Designing a nanobody against a Tle cognate immunity protein 4 domain

The target was a Tle cognate immunity protein 4 C-terminal domain-containing protein from Alphaproteobacteria, possibly just one domain of it. The site combined a helical surface, where charged side chains surround a phenylalanine, with a loop stretch near the N-terminus.

Target sequence: MSYWTKLIIDDVNLSLTHLEPFSFECLARDGAAPAAISVRFNDHCFTKALDPEQHSPEDLIRPSYAARTERRVFCRIRYELSFRLPDIIRTLGSKRIASTREGNLVRLELDNGETYAVFFTLRRKGRDHADLFVVSAYPLAPGKKPADTGDMKFDLALAKILRGEKAKFPPRR

Starting nanobody (VHH): QVQLVESGGALVQPGGSLRLSCAASGFTVSSYVMRWYRQAPGKEREWVAGMVPGGGYTSYEDSVKGRFTISRDDARNTVYLQMNSLKPEDTAVYYCNVFLIRDYWGQGTQVTVSS

A model of the two together, with the target as the first chain:
């Protein structure tokens, strides 16, 4: 059974295969063996909240079988950018991440000067296993950046989570 | 002016191989997500493969994984779909697609897999 329901936009079945759950391995800082990271994506990666001034109830979509009370519509801009997500997530081991009120953040600078902001949670699942949930991903206009409390390398954050610690980030100066 | 022109569709036997081409003009293929779709008679047009800008991350529909490969030649501004181990269920018109401010489609190229 497919994780996502069919997404039909203008009589085209748009794929969400790139956002199906997957796992990858990542070596935590000073770890003896790679940990498994199970990845899931929220539908906010390709939807936005319904705006009654721009949308009608007929525009609402429910892209997964999970129960949702939020009213969401398809967002083509987010969908187009979401094709970048699997590579961003699979290569997190070499990246710096930030802490924000909305969770962990990894950024990708886009050619047009916008920042693609990817928000995710990271939770210990087992001794060598973590869950990564991508909560949302969207572009930010130039000059609009989420407030954050510091950054660290992902492999250190993973090591802290696997030890049962919270990943406390150093303050920005 | 944006144009996409597919070519390379043919009649092939099961187990055979085929390479489709999508010659693009009016934009640079390496700057956008490039996609292949297919449409069998009486069915919805469905995604087959996609390729992101830059590093070239690729993704595929489950039924074609391991058999099909999307690629591009930036110098020729052309996208390809290498199709191996073809099956009768791969029979369809294949379309190249890009989204700029709207979806653009080629005219399609017919692939028929039959004994």
């Amino acid at each position: 059974m497919s994780y996502w329901t069919k997404l039909i936009i203008d009589d085209v079945n748009l794929s969400l295969t790139h956002l199906e759950p997957f796992s990858f391995e990542c070596l935590a800082r000073d770890g003896a063996a790679p940990a498994a990271i199970s990845v899931r994506f929220n539908d906010h990666c390709f939807t936005k909240a319904l705006d009654p001034e721009q949308h009608s109830p007929e525009d609402l979509i429910r892209p997964s079988y999970a129960a949702r009370t939020e009213r969401r519509v398809f967002c083509r801009i987010r969908y187009e950018l979401s094709f970048r997500l699997p590579d961003i997530i699979r290569t997190l081991g070499s990246k710096r991440i930030a802490s924000t009120r909305e969770g962990n953040l990894v950024r990708l600078e886009l050619d047009n000067g916008e920042t693609y902001a990817v928000f995710f949670t990271l939770r210990r699942k087992g001794r060598d296993h973590a869950d990564l949930f991508v909560v949302s991903a969207y572009p930010l206009a130039p000059g609009k950046k989420p407030a954050d409390t510091g950054d660290m390398k992902f492999d250190l954050a993973l090591a802290k989570i696997l030890r049962g610690e919270k990943a406390k980030f150093p303050p920005r100066r | 002016q944006v144009q996409l022109v597919e070519s390379g569709g043919a009649l092939v036997q099961p187990g055979g191989s085929l390479r489709l081409s999508c010659a693009a003009s009016g934009f640079t293929v390496s700057s956008y997500v490039m996609r292949w779709y297919r449409q069998a008679p009486g069915k919805e047009r469905e995604w087959v493969a996609g390729m992101v800008p830059g590093g070239g991350y690729t993704s595929y529909e489950d039924s074609v994984k391991g058999r099909f490969t999307i690629s591009r030649d930036d110098a020729r501004n052309t996208v390809y779909l290498q199709m191996n181990s073809l099956k009768p269920e791969d029979t369809a018109v294949y379309y190249c697609n890009v989204f700029l401010i709207r979806d653009y489609w080629g005219q399609g190229t017919q692939v028929t897999v039959s004994s």

Residues are numbered sequentially along each chain, not by an antibody scheme. All structures and outcomes here were computed rather than measured, so real binding may differ. Each candidate was made from the current lead, initially the starting nanobody, and compared with it.

1. Phe99→Ser changed a binder CDR3 residue that lay against target Arg76 and Glu80. The edit was predicted to be deleterious. No reliable pose emerged, perhaps because serine is too small to cover the aliphatic stems of those side chains as a ring can.

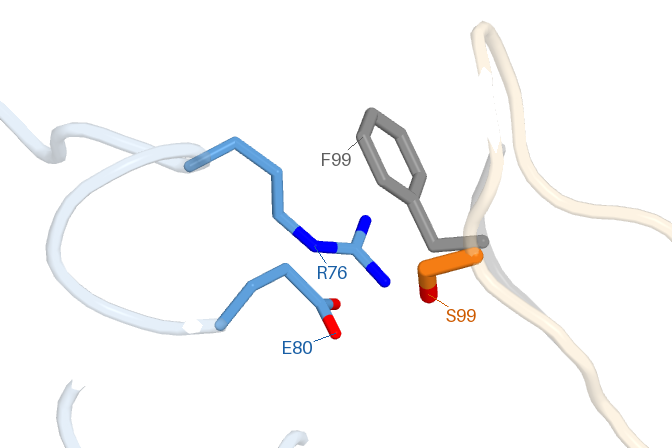
Phe99→Ser laid onto the earlier pose, with the old side chain in gray, the new one in orange, and target Arg76 and Glu80 in blue. Each close-up shows one of several predicted models, with close polar atoms joined by dashes; the description keeps to bonds found in a majority of the models.

2. Phe99→Glu put an acid in place of the same ring beside target Arg76 and Glu80. The modelled interface deteriorated, and the binder's placement became uncertain. Glutamate could in principle pair with Arg76, but lost packing and repulsion from Glu80 may have outweighed that.

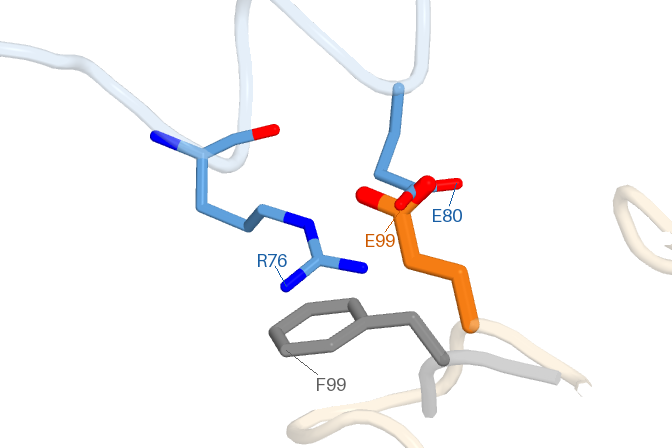
Phe99→Glu overlaid on the earlier pose, with target Arg76 and Glu80.

3. Arg35→Asn altered a CDR1 residue that formed a salt bridge with target Glu80, leaned on Phe83 and sat near the like charge of Arg76. The prediction was that this would be harmful. With no dependable pose, one can only infer that asparagine was too short to engage both Glu80 and Phe83.

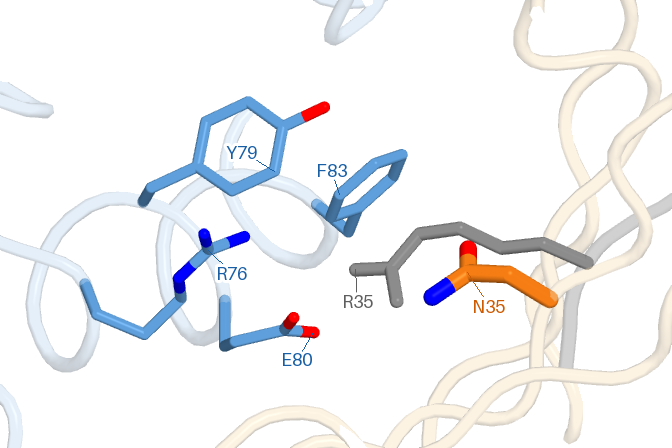
Arg35→Asn with target Arg76, Tyr79, Glu80 and Phe83.

4. Pro53→Asn replaced a CDR2 proline that rested on target Arg84. This was predicted to be deleterious, and the complex was not confidently modelled. Proline restricts the backbone, so the edit may have loosened the loop as well as removing a nonpolar contact.

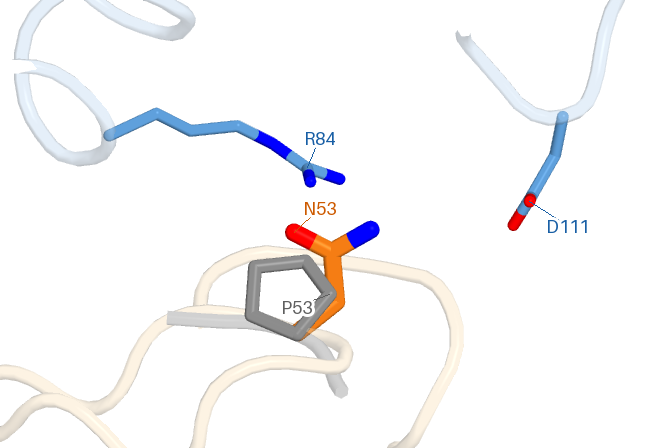
Pro53→Asn with target Arg84 and Asp111.

5. Phe99→His exchanged the ring against target Arg76 and Glu80 for a smaller, polar one. The modelled interface deteriorated, leaving no trustworthy contacts to inspect. Aromatic character alone was apparently insufficient here.

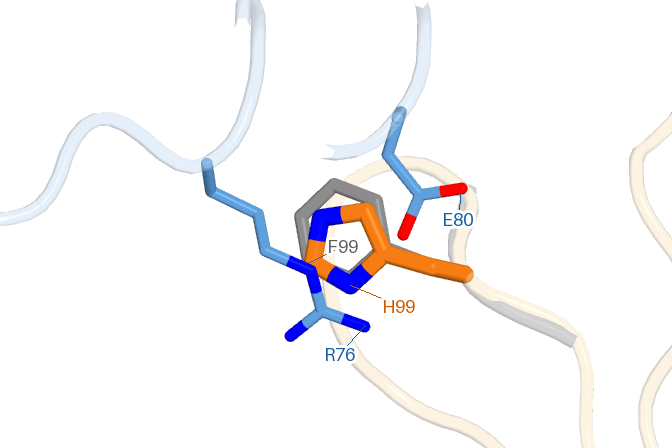
Phe99→His superimposed on the earlier pose, beside target Arg76 and Glu80.

6. Phe99→Leu offered target Arg76 and Glu80 a branched hydrocarbon instead of the phenyl ring. It came out as harmful in the prediction, with the docking unresolved. Taken with histidine, this suggested that the position needed flatness and hydrophobicity together.

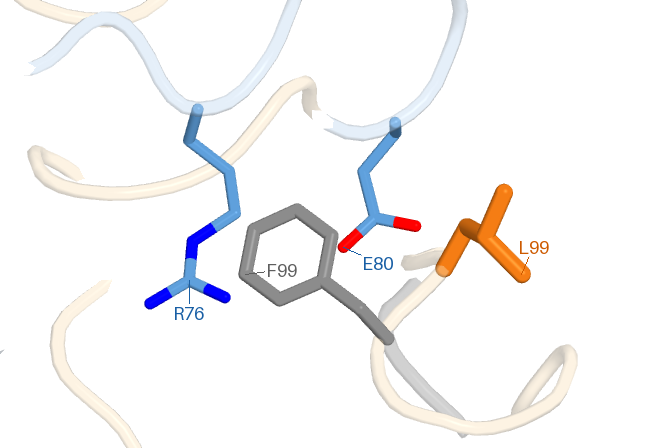
Phe99→Leu with target Arg76 and Glu80.

7. Asp103→Glu lengthened the CDR3 acid that formed a salt bridge with target Arg76. A deleterious effect was predicted, and the binder had no well-defined placement. Since the charge was unchanged, the extra methylene probably misplaced the carboxylate or made it too mobile.

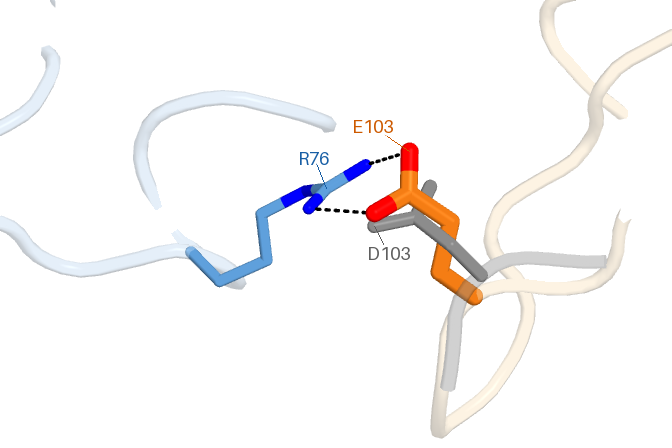
Asp103→Glu with target Arg76.

8. Phe99→Asp set a short acid where the ring had covered target Arg76 and Glu80. The modelled interface deteriorated and gave no reliable pose. As with glutamate, a possible charge pair seemed a poor substitute for a broad nonpolar face.

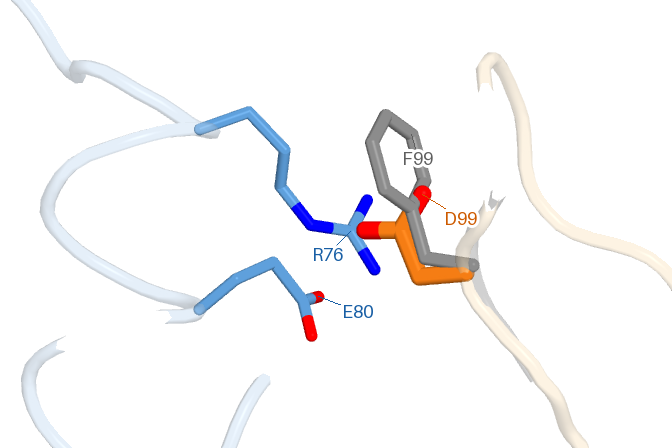
Phe99→Asp laid onto the earlier pose, with target Arg76 and Glu80.

9. Arg35→Trp swapped the arginine contacting target Glu80 and Phe83 for an indole. The edit was predicted to be harmful. The resulting arrangement was too uncertain to interpret, though tryptophan may have been too bulky to fit while keeping a polar link to Glu80.

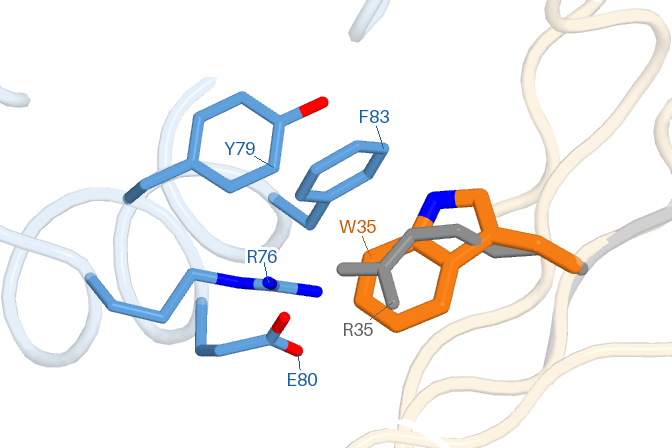
Arg35→Trp overlaid on the earlier pose, with target Arg76, Tyr79, Glu80 and Phe83.

10. Ser59→Thr added a methyl group to a CDR2 residue that only grazed target His18 and Phe83. This was predicted to be beneficial, and the candidate became the current lead. Thr59 settled against His18, probably because the methyl filled a small gap without sacrificing the hydroxyl.

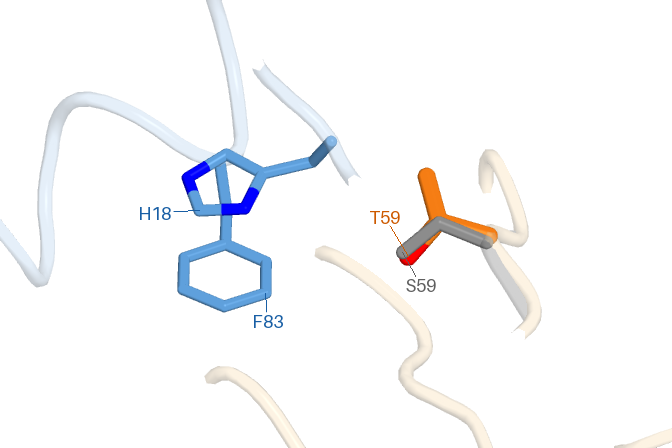
Ser59→Thr with target His18 and Phe83.

11. Phe99→Arg introduced a long, positive side chain in place of the ring on target Arg76 and Glu80. The modelled interface deteriorated sharply. No credible pose remained; beyond the lost ring, repulsion from target Arg76 may have outweighed any attraction to Glu80.

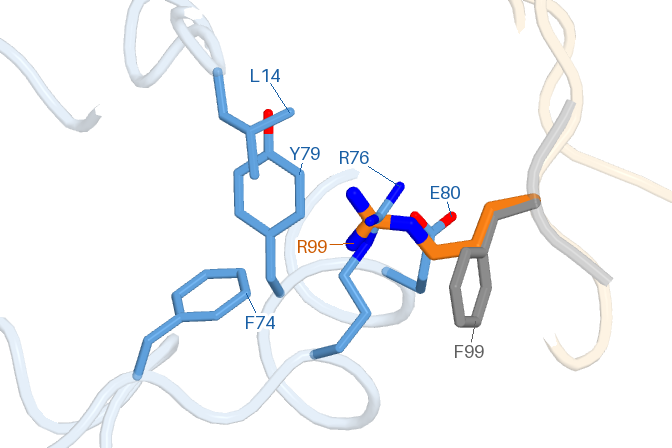
Phe99→Arg laid onto the earlier pose, with target Leu14, Phe74, Arg76, Tyr79 and Glu80.

12. Tyr57→Met changed the CDR2 ring that lay across target Pro86 and Asp87. It was predicted to be deleterious. Met57 kept no consistent contact with the target, possibly because a flexible side chain without a strongly polar tip suited this charged patch poorly.

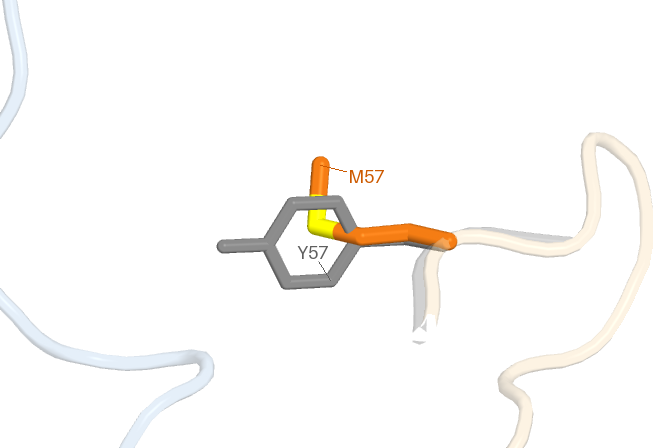
Tyr57→Met with the old binder laid onto the new pose and no target residue near enough to draw.

13. Val33→Asn placed an amide at a CDR1 position that had made nonpolar contact with target Phe83. The modelled interface improved greatly, and Asn33 joined Thr59 in the current lead. The asparagine hydrogen-bonded to both the side chain and the backbone of target Glu80. These directional bonds likely located CDR1 on the helix more precisely than valine had, while other binder residues still covered Phe83.

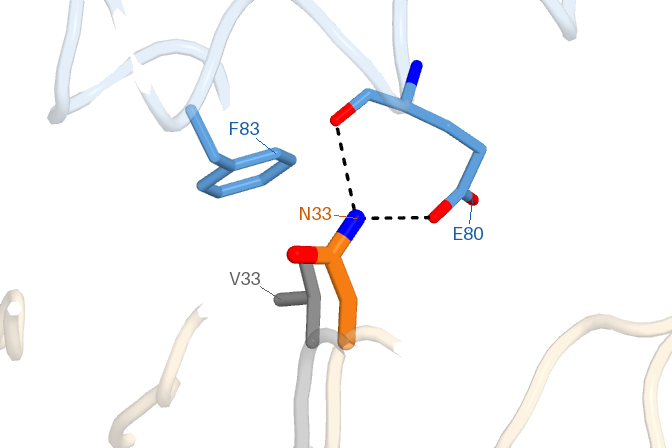
Val33→Asn with target Glu80 and Phe83.

14. Arg35→His put an imidazole where arginine had paired with target Glu80, touched Phe83 and approached Arg76. The edit was predicted to be helpful and was carried forward with Asn33 and Thr59. His35 hydrogen-bonded to Glu80 and stayed against Phe83. In the binder framework, Tyr37 gained contact with target Leu14, Glu44 met target Ile8, and Arg45 formed a backbone-to-backbone hydrogen bond with target Asn13. A compact, mostly neutral ring plausibly relieved repulsion from Arg76 while preserving the useful contacts. Asparagine and tryptophan had been tried here before Asn33 and Thr59 were present, so the background may also have mattered.

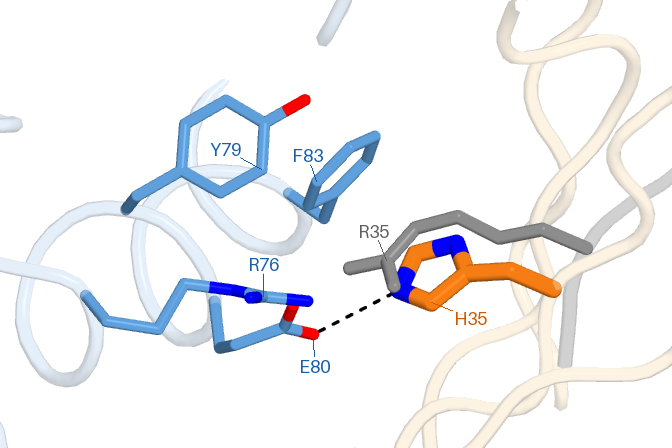
Arg35→His with target Arg76, Tyr79, Glu80 and Phe83.

15. Tyr57→Glu substituted an acid for the ring on target Pro86 and Asp87. The predicted effect was neutral, and the current lead kept tyrosine. Glu57 lost Pro86 but still touched Asp87, despite their like charges. These contacts did not explain the tolerance; unlike methionine, glutamate may have been cushioned by the Asn33 and His35 already in place.

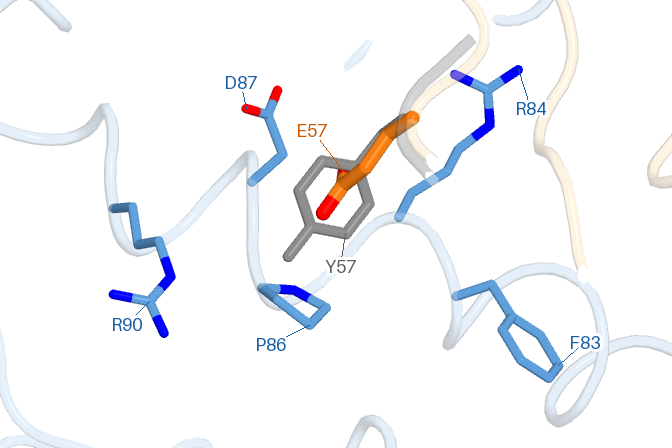
Tyr57→Glu with target Phe83, Arg84, Pro86, Asp87 and Arg90.

16. Asp103→Tyr replaced the acid paired with target Arg76 by a phenol ring. The change was predicted to be harmful and was not kept. Tyr103 lay against target Arg76 and Glu80 and hydrogen-bonded to the latter, while binder Phe99 gained contact with target Ile77. The added contacts apparently could not repay the lost salt bridge, which, with the glutamate result, pointed to a need for a short acid.

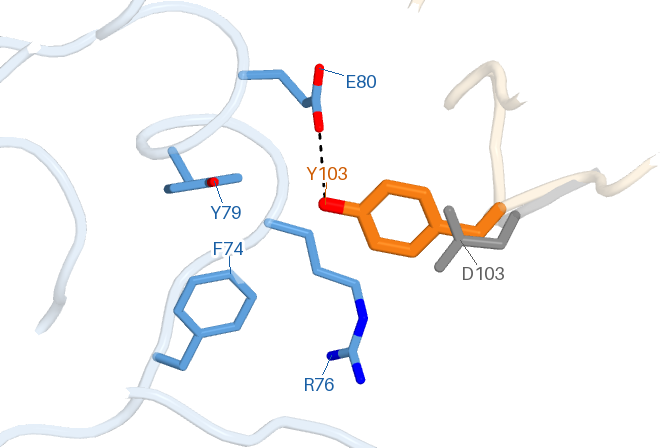
Asp103→Tyr with target Phe74, Arg76, Tyr79 and Glu80.

The best design overall was candidate 14, carrying Val33→Asn + Arg35→His + Ser59→Thr. Its interface was modelled with confidence and was predicted to be far better than the starting one.

Final sequence: QVQLVESGGALVQPGGSLRLSCAASGFTVSSYNMHWYRQAPGKEREWVAGMVPGGGYTTYEDSVKGRFTISRDDARNTVYLQMNSLKPEDTAVYYCNVFLIRDYWGQGTQVTVSS

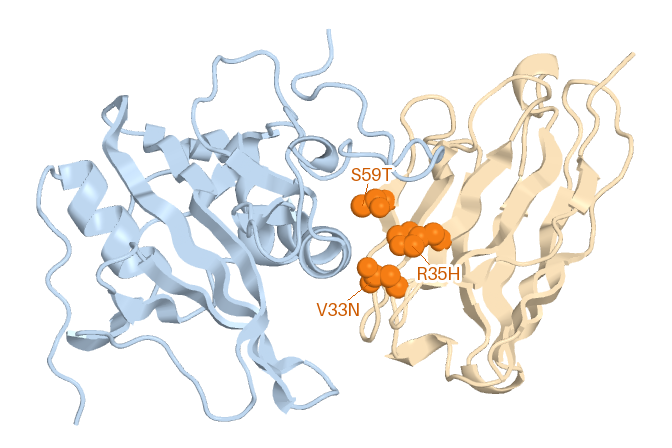
The final complex, with the target in pale blue, the binder in pale orange and side chains that differ from the start as orange spheres.

The predictions favored a binder organized around target Arg76, Glu80 and Phe83. Glu80 was best served by compact, neutral hydrogen-bonding side chains, binder Asn33 and His35, with the histidine also covering Phe83. Target Arg76 called for a short acid at binder position 103 and a flat, hydrophobic ring at 99, where nothing tried matched phenylalanine. In CDR2, the models preferred Pro53 against target Arg84 and Thr59 against target His18, while position 57 accepted tyrosine or glutamate. Binder framework residues Tyr37, Glu44, Arg45, Trp47 and Trp105 met the target's N-terminal loop stretch through packing and backbone hydrogen bonds, although no edit tested them.

The predictions argued against positive charge near target Arg76, especially at binder position 99, and against lengthening Asp103 or trading its charge for bulk. On the backgrounds tested, they also disfavored asparagine or tryptophan at 35, asparagine at 53 and methionine at 57.